# Nanobody substitutions against multiple RNA-binding domain-containing protein 1-like

The nanobody covered a surface formed by two helices, a short strand and the adjoining loops of multiple RNA-binding domain-containing protein 1-like, from Pentapetalae. Every structure and outcome here reflects how a prediction model saw the interface; none came from an experiment.

Target: MLSFVLQSRSLFVKNLNFKTSDEALRKYFSEQIKEGKVLSVRVKKHLKNGKNVSMGFGFLELDSVETAANVCRDLQGTVLDGHALILQLCHAKKDDQVRKNVDKDR

Starting nanobody: QVQLVESGGGLVQAGGSLRLSCAASGSTSNIIMVGWYRQAPGKERELVAAIRIKTGTTYYADSVKGRFTISRDNAKNTVYLQMNSLKPEDTAVYYCAAKVYGTADFYWGQGTQVTVSS

Backbone model:
């Protein structure tokens, strides 16, 4: 398990208020991070009764592995839209594929 | 290193008001957010109000909206909680807490007792 985990530029963001939009999530992190840039954000949604509704979690991609680690540490438990955020460094498929390819090196 | 010192707690009749203060010292330029939390006997600690230092953006728990106001005084490195129209269910130990760059943990004050008599 641990041998497949790369340092990630992605964060899993949990405990989002269902009303928190992609725009609110991006704004929050862009305003609060000390160094680095937010490359992308996405609130996970599903179809319920004909509407796209938030699942209460999302993903954040930062400009570097160090930025992601710092954000995960620094903004852990801070409040957005009334909810204390739970942040976790993400084990993204892209990062796994890059590490897997490097490790395989043929 | 951030130290937080709360003050302003006490005994008050229902319908009354109190203002809590949370004075911060140390590396205060690194504070991201200050929150007021409370814990009543036999209950879990709960967030009451929070303020993001950089933007001034505030949050309030539904149970206190319209009655409590969080604010800051940048010159004094102090965050306040103005509590109006107090109710017996507001009785709790109130803590201020700060989230700071460079650590995953919150810094907590010692707590101040608020008691609202009916």
């Amino acid at each position: 398990m641990l041998s497949f985990v790369l340092q990630s530029r992605s964060l899993f963001v949990k405990n989002l208020n269902f009303k928190t939009s992609d725009e609110a999530l991006r704004k929050y992190f862009s305003e609060q991070i000390k160094e680095g840039k937010v490359l992308s954000v996405r609130v996970k949604k599903h179809l319920k009764n004909g509407k796209n509704v938030s699942m209460g979690f999302g993903f954040l991609e930062l400009d570097s592995v160090e930025t992601a680690a710092n954000v995960c540490r620094d903004l852990q438990g801070t409040v957005l839209d009334g909810h204390a955020l739970i942040l976790q460094l993400c084990h993204a498929k892209k990062d796994d594929q890059v590490r897997k390819n490097v490790d395989k090196d043929r | 290193q951030v130290q937080l010192v709360e003050s302003g707690g006490g005994l008050v009749q229902a319908g009354g008001s109190l203002r809590l203060s949370c004075a911060a010292s140390g590396s205060t330029s690194n504070i991201i957010m200050v929150g007021w939390y409370r814990q009543a006997p036999g209950k879990e600690r709960e967030l009451v109000a929070a303020i993001r230092i950089k933007t001034g953006t505030t949050y309030y728990a539904d149970s206190v909206k319209g009655r409590f106001t969080i604010s800051r005084d940048n010159a004094k490195n102090t965050v306040y909680l103005q509590m109006n129209s107090l109710k017996p269910e507001d009785t709790a130990v109130y803590y201020c807490a700060a989230k700071v760059y460079g650590t995953a943990d919150f810094y907590w004050g010692q707590g101040t007792q608020v008691t609202v008599s009916s």

Numbering runs sequentially along each chain, without an antibody scheme. At the start, CDR2 lay against target Tyr28, Glu31 and Val79, while CDR1 and CDR3 met around target Lys34 and Asp74 and extended along the strand.

## I53F and V100T

Binder Ile53 in CDR2 had no consistent target contact, and Val100 in CDR3 only grazed target Asp74. Computed binding went up, and the variant became the incumbent. Phe53 and Thr100 were as peripheral as their predecessors, so the contacts did not explain the gain.

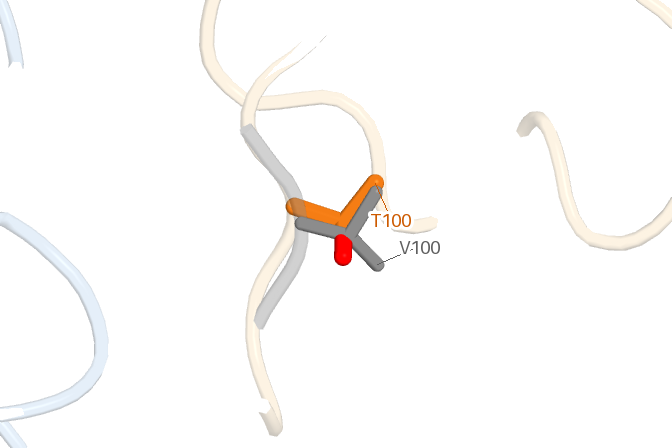
V100T, with the old side chain gray and the new one orange; target residues, blue in close-ups, are too distant to be drawn here. Dashes in these pictures mark polar contacts in a single prediction; the text goes by what most predictions agree on, which may be fewer bonds.

## Y101K

In CDR3, Tyr101 hydrogen-bonded to the backbone of target Gln32 and rested against Lys34 and Asp74. Lysine was predicted to be very harmful. The nanobody could no longer be placed reliably, suggesting that a flexible, charged chain could not stand in for the ring.

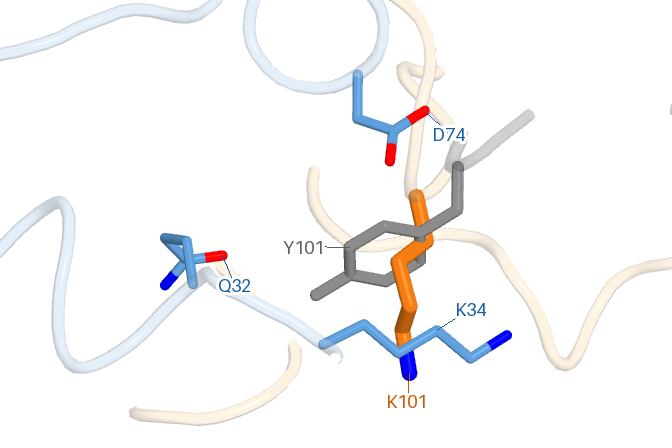
Y101K laid onto the incumbent's pose, with target Gln32, Lys34 and Asp74.

## Y59H and T103S

Tyr59 in CDR2 lay against target Val79 and Gly82, while Thr103 in CDR3 brushed target Arg73 and Asp74. The pair was expected to enhance affinity and was carried forward. Both smaller residues kept the same contacts, leaving the cause unclear.

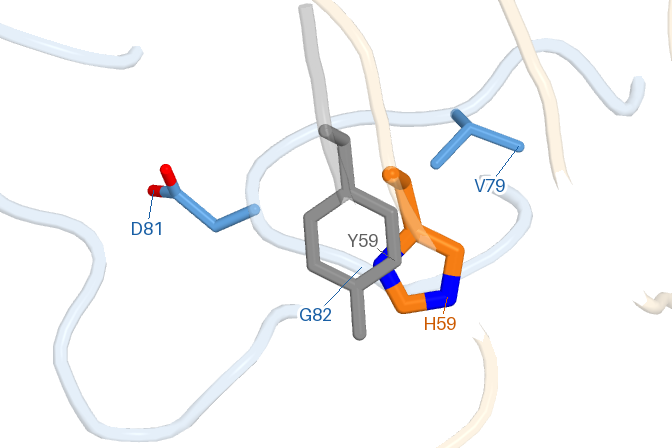
Y59H with target Val79, Asp81 and Gly82.

## Y101V and A104D

These CDR3 substitutions replaced Tyr101, seated among target Gln32, Lys34 and Asp74, and Ala104, at the edge of target Arg73. Computed binding went down sharply. No dependable pose emerged; valine may have been too short to replace the ring, though the added charge could also have mattered.

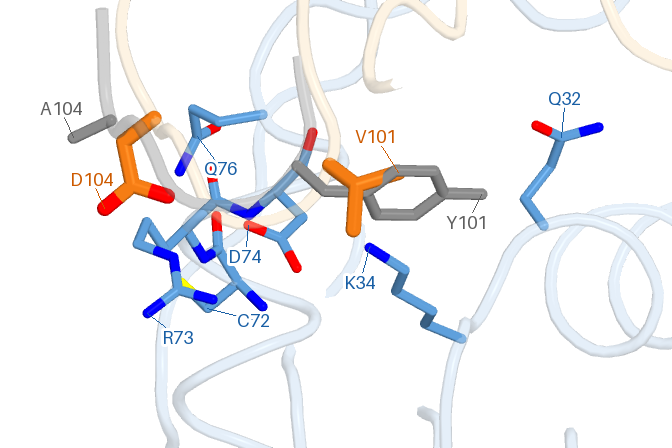
Y101V and A104D laid onto the incumbent's pose, near target Gln32, Lys34, Arg73 and Asp74.

## I32L and G102L

Ile32 in CDR1 pressed against target Asp74 and Leu75, and the backbone of Gly102 in CDR3 hydrogen-bonded to that aspartate. The two leucines were expected to reduce affinity greatly. The pose became uncertain, perhaps because of altered branching in CDR1 or new bulk in CDR3.

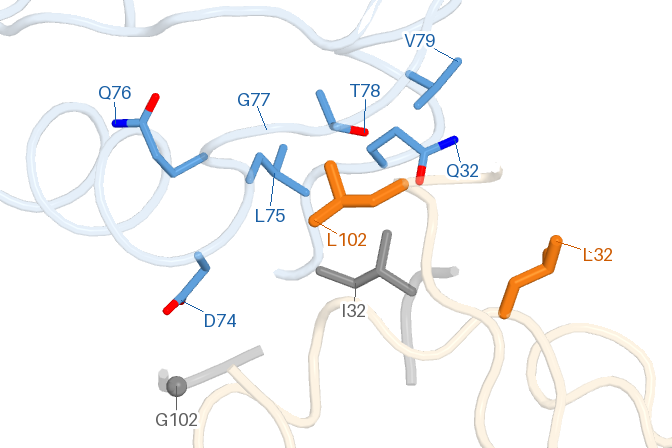
I32L and G102L with target Gln32 and the stretch from Asp74 to Val79.

## K54R

Lys54 in CDR2 made a hydrogen bond to the backbone of target Glu31. With arginine, computed binding went down steeply, and the placement was unreliable. Since the charge was preserved, the broader guanidinium group may have suited the site poorly.

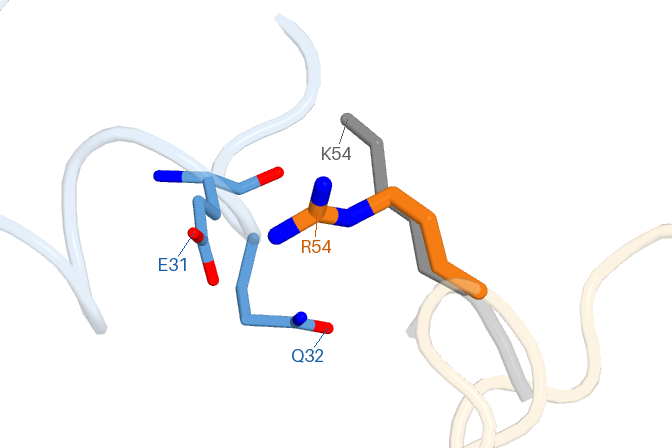
K54R laid onto the incumbent's pose, with target Glu31 and Gln32.

## Y101D and S103T

Binder Tyr101, which lay against target Gln32, Lys34 and Asp74, became aspartate, and Ser103, skimming target Arg73 and Asp74, reverted to threonine. The combination was predicted to be very harmful. There was no trustworthy pose, but losing the ring and placing an acid near target Asp74 were plausible causes.

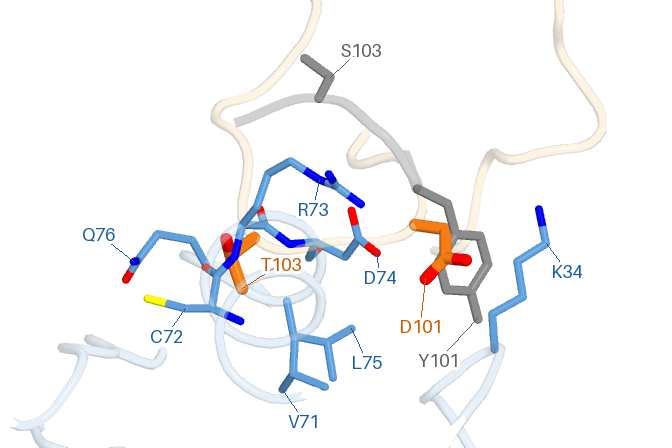
Y101D and S103T laid onto the incumbent's pose, near target Lys34, Arg73 and Asp74.

## T100V and G102K

Binder Thr100 only grazed target Asp74, whereas Gly102 bonded to it through the backbone. Computed binding went down. Val100 stayed marginal, and Lys102 kept the bond while adding contact with target Arg73. The contacts did not explain the loss; the loop may have preferred glycine, or the reversion may have undone an earlier gain.

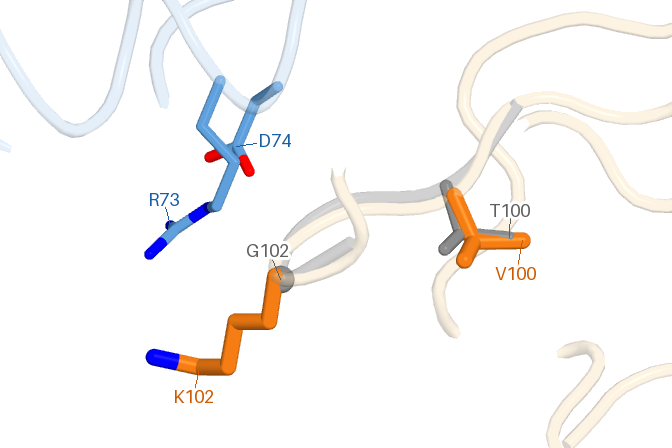
G102K and T100V with target Arg73 and Asp74.

## R52F

Arg52 in CDR2 leaned on target Tyr28. Phenylalanine was predicted to be helpful and joined the incumbent. Its ring kept Tyr28 and also reached target Gln32, Thr78 and Val79, while binder Thr55 regained contact with target Glu31. A large nonpolar side chain probably suited this partly hydrophobic patch between helix and strand better than a charged one.

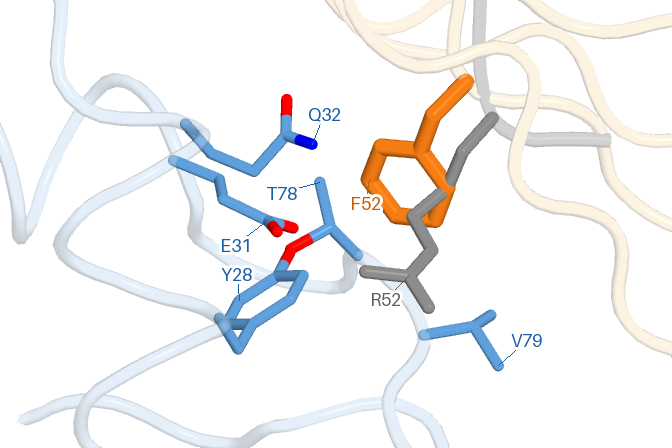
R52F with target Tyr28, Glu31, Gln32, Thr78 and Val79.

## F52T and S103Y

Binder Phe52 bridged target Tyr28, Gln32, Thr78 and Val79, and Ser103 lightly touched target Arg73 and Asp74. This variant was expected to reduce affinity substantially. The pose shifted, Thr52 retained only target Gln32, and Tyr103 remained peripheral. Lost nonpolar bulk was a likely cause, although the tyrosine's effect was not isolated.

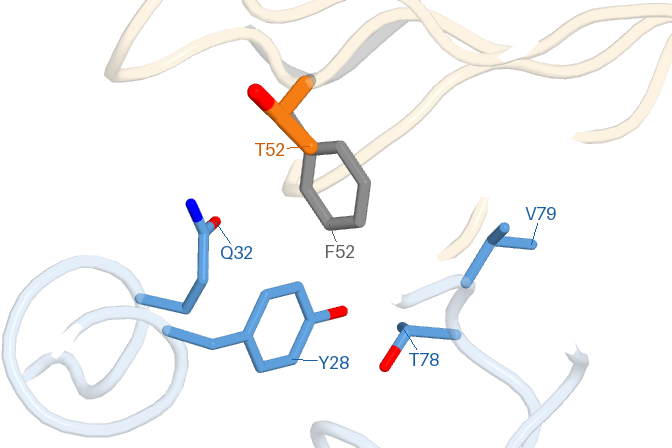
F52T with target Tyr28, Gln32, Thr78 and Val79.

## F52V

Here binder Phe52, spanning the patch from target Tyr28 to Val79, was changed alone. Valine was predicted to be harmful. It scarcely reached target Gln32 and Val79, and nearby contacts rearranged, with framework Leu47 losing target Val79. Nonpolar character apparently was not enough without sufficient length.

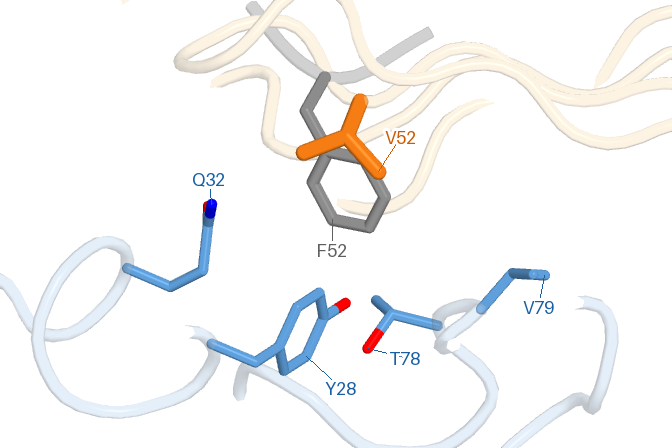
F52V with target Tyr28, Gln32, Thr78 and Val79.

## A50L and Y101W

Ala50 in CDR2 just reached target Val79, and binder Tyr101 sat against target Lys34 and Asp74 while bonding to the Gln32 backbone. Computed binding went down markedly. Leu50 packed against Val79, and Trp101 spread onto target Ile33 and Leu75 but lacked the hydrogen bond. Binder Met33 and His59 both lost Val79, so the added bulk may have disturbed existing packing even as it made new contacts.

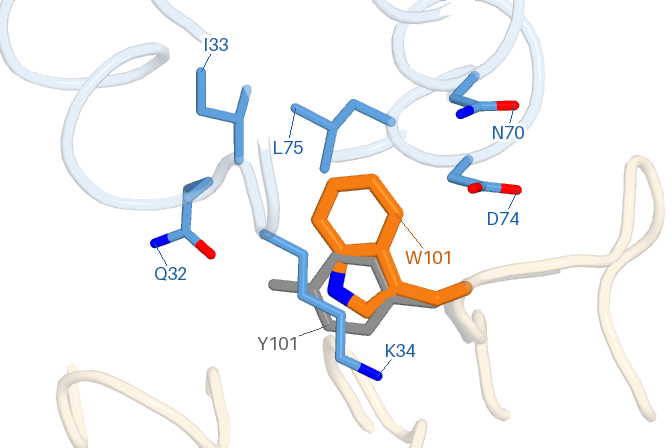
Y101W with target Gln32, Ile33, Lys34, Asp74 and Leu75.

## T55R and G102W

Thr55 in CDR2 rested on target Glu31, and binder Gly102 held its backbone bond to target Asp74. Together the substitutions were expected to reduce affinity severely. The pose was unresolved; tryptophan may have crowded CDR3, but arginine could have shared the blame.

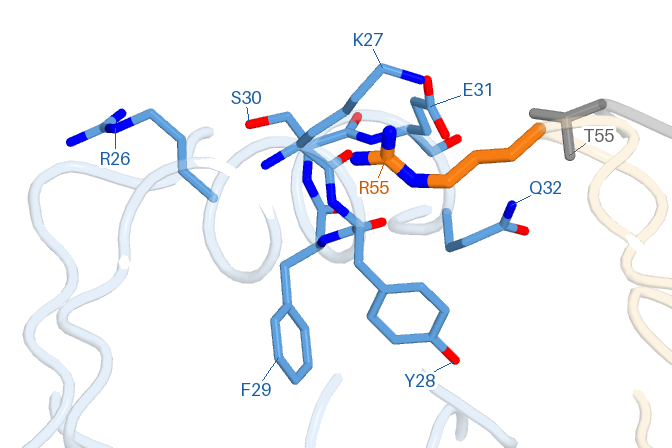
T55R laid onto the incumbent's pose, with target Arg26 through Gln32.

## K99L and A104P

Lys99 in CDR3 hydrogen-bonded to the backbones of target Arg73 and Asp74 and lay along Gln76 and Thr78; binder Ala104 grazed Arg73. The pair was predicted to be very harmful, and no reliable placement was found. Leucine cannot make lysine's side-chain hydrogen bonds, and proline may also have distorted the loop.

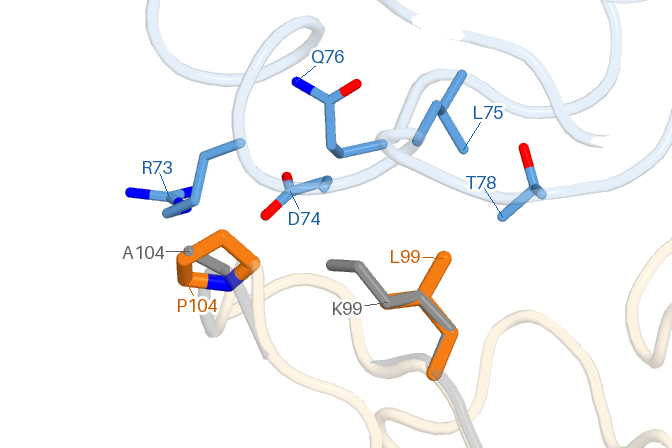
K99L and A104P laid onto the incumbent's pose, near target Arg73, Asp74, Gln76 and Thr78.

## G102W and F106L

In CDR3, Gly102 bonded to target Asp74 and Phe106 covered target Gly77. Computed binding went far down, with the pose left in doubt. Tryptophan was again a suspect, though leucine may also have covered the target's glycine less well than a flat ring.

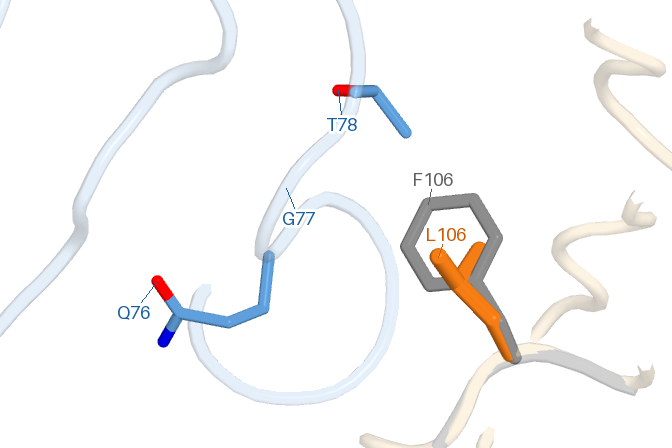
F106L laid onto the incumbent's pose, with target Gln76, Gly77 and Thr78.

## Y101E and A104W

Binder Tyr101 engaged target Gln32, Lys34 and Asp74, while Ala104 hardly met target Arg73. Replacing both was expected to reduce affinity greatly. The complex could not be modelled with confidence, possibly because an acid again replaced the ring near Asp74, or because Trp104 was too bulky.

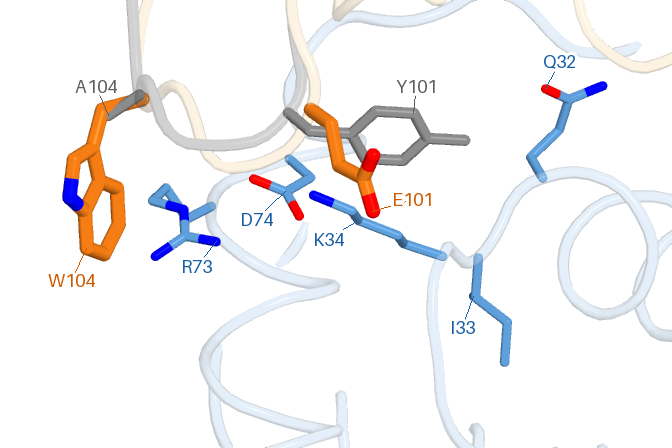
A104W and Y101E laid onto the incumbent's pose, near target Gln32, Lys34, Arg73 and Asp74.

## F52L and Y101F

Binder Phe52 covered the patch from target Tyr28 to Val79, and Tyr101 bonded to the target Gln32 backbone beside Lys34 and Asp74. The pair was predicted to be harmless but no improvement, so the incumbent stayed. Leu52 touched only Tyr28, and Phe101 kept Lys34 and Asp74 without the hydrogen bond. Unless opposing effects cancelled, the ring at 101 mattered more than its hydroxyl, and nonpolar bulk at 52 more than breadth of contact.

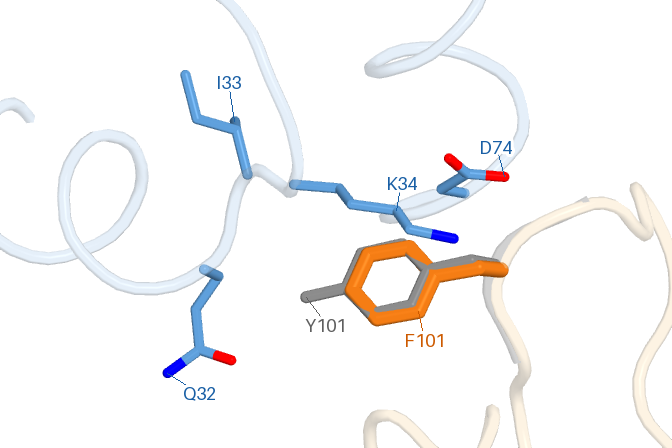
Y101F with target Gln32, Ile33, Lys34 and Asp74.

## R52F, I53F, Y59H, V100T and T103S together

The best design carried these five substitutions. Its computed binding was far above that of the start, and its interface was predicted with confidence.

Final nanobody: QVQLVESGGGLVQAGGSLRLSCAASGSTSNIIMVGWYRQAPGKERELVAAIFFKTGTTHYADSVKGRFTISRDNAKNTVYLQMNSLKPEDTAVYYCAAKTYGSADFYWGQGTQVTVSS

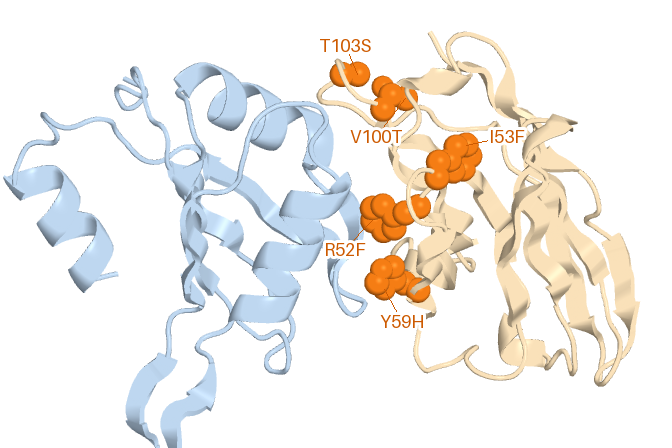
The final complex, with the target pale blue, the binder pale orange and the side chains that differ from the start as orange spheres.

The predictions favored a large nonpolar residue at binder position 52, against target Tyr28, and a single aromatic ring at 101, against target Lys34 and Asp74. They also favored keeping binder Lys54 and, on evidence from paired substitutions only, Lys99 for its bonds to the target backbone, Gly102 beside target Asp74, and Ile32 and Phe106 for packing. Binder Met33, Leu47 and His59 completed the interface around target Val79.

The clearest things to avoid in the binder were valine at 52, arginine at 54 and lysine at 101. Paired substitutions also argued against threonine at 52, against acidic, small or oversized residues at 101, and against bulky side chains at 102.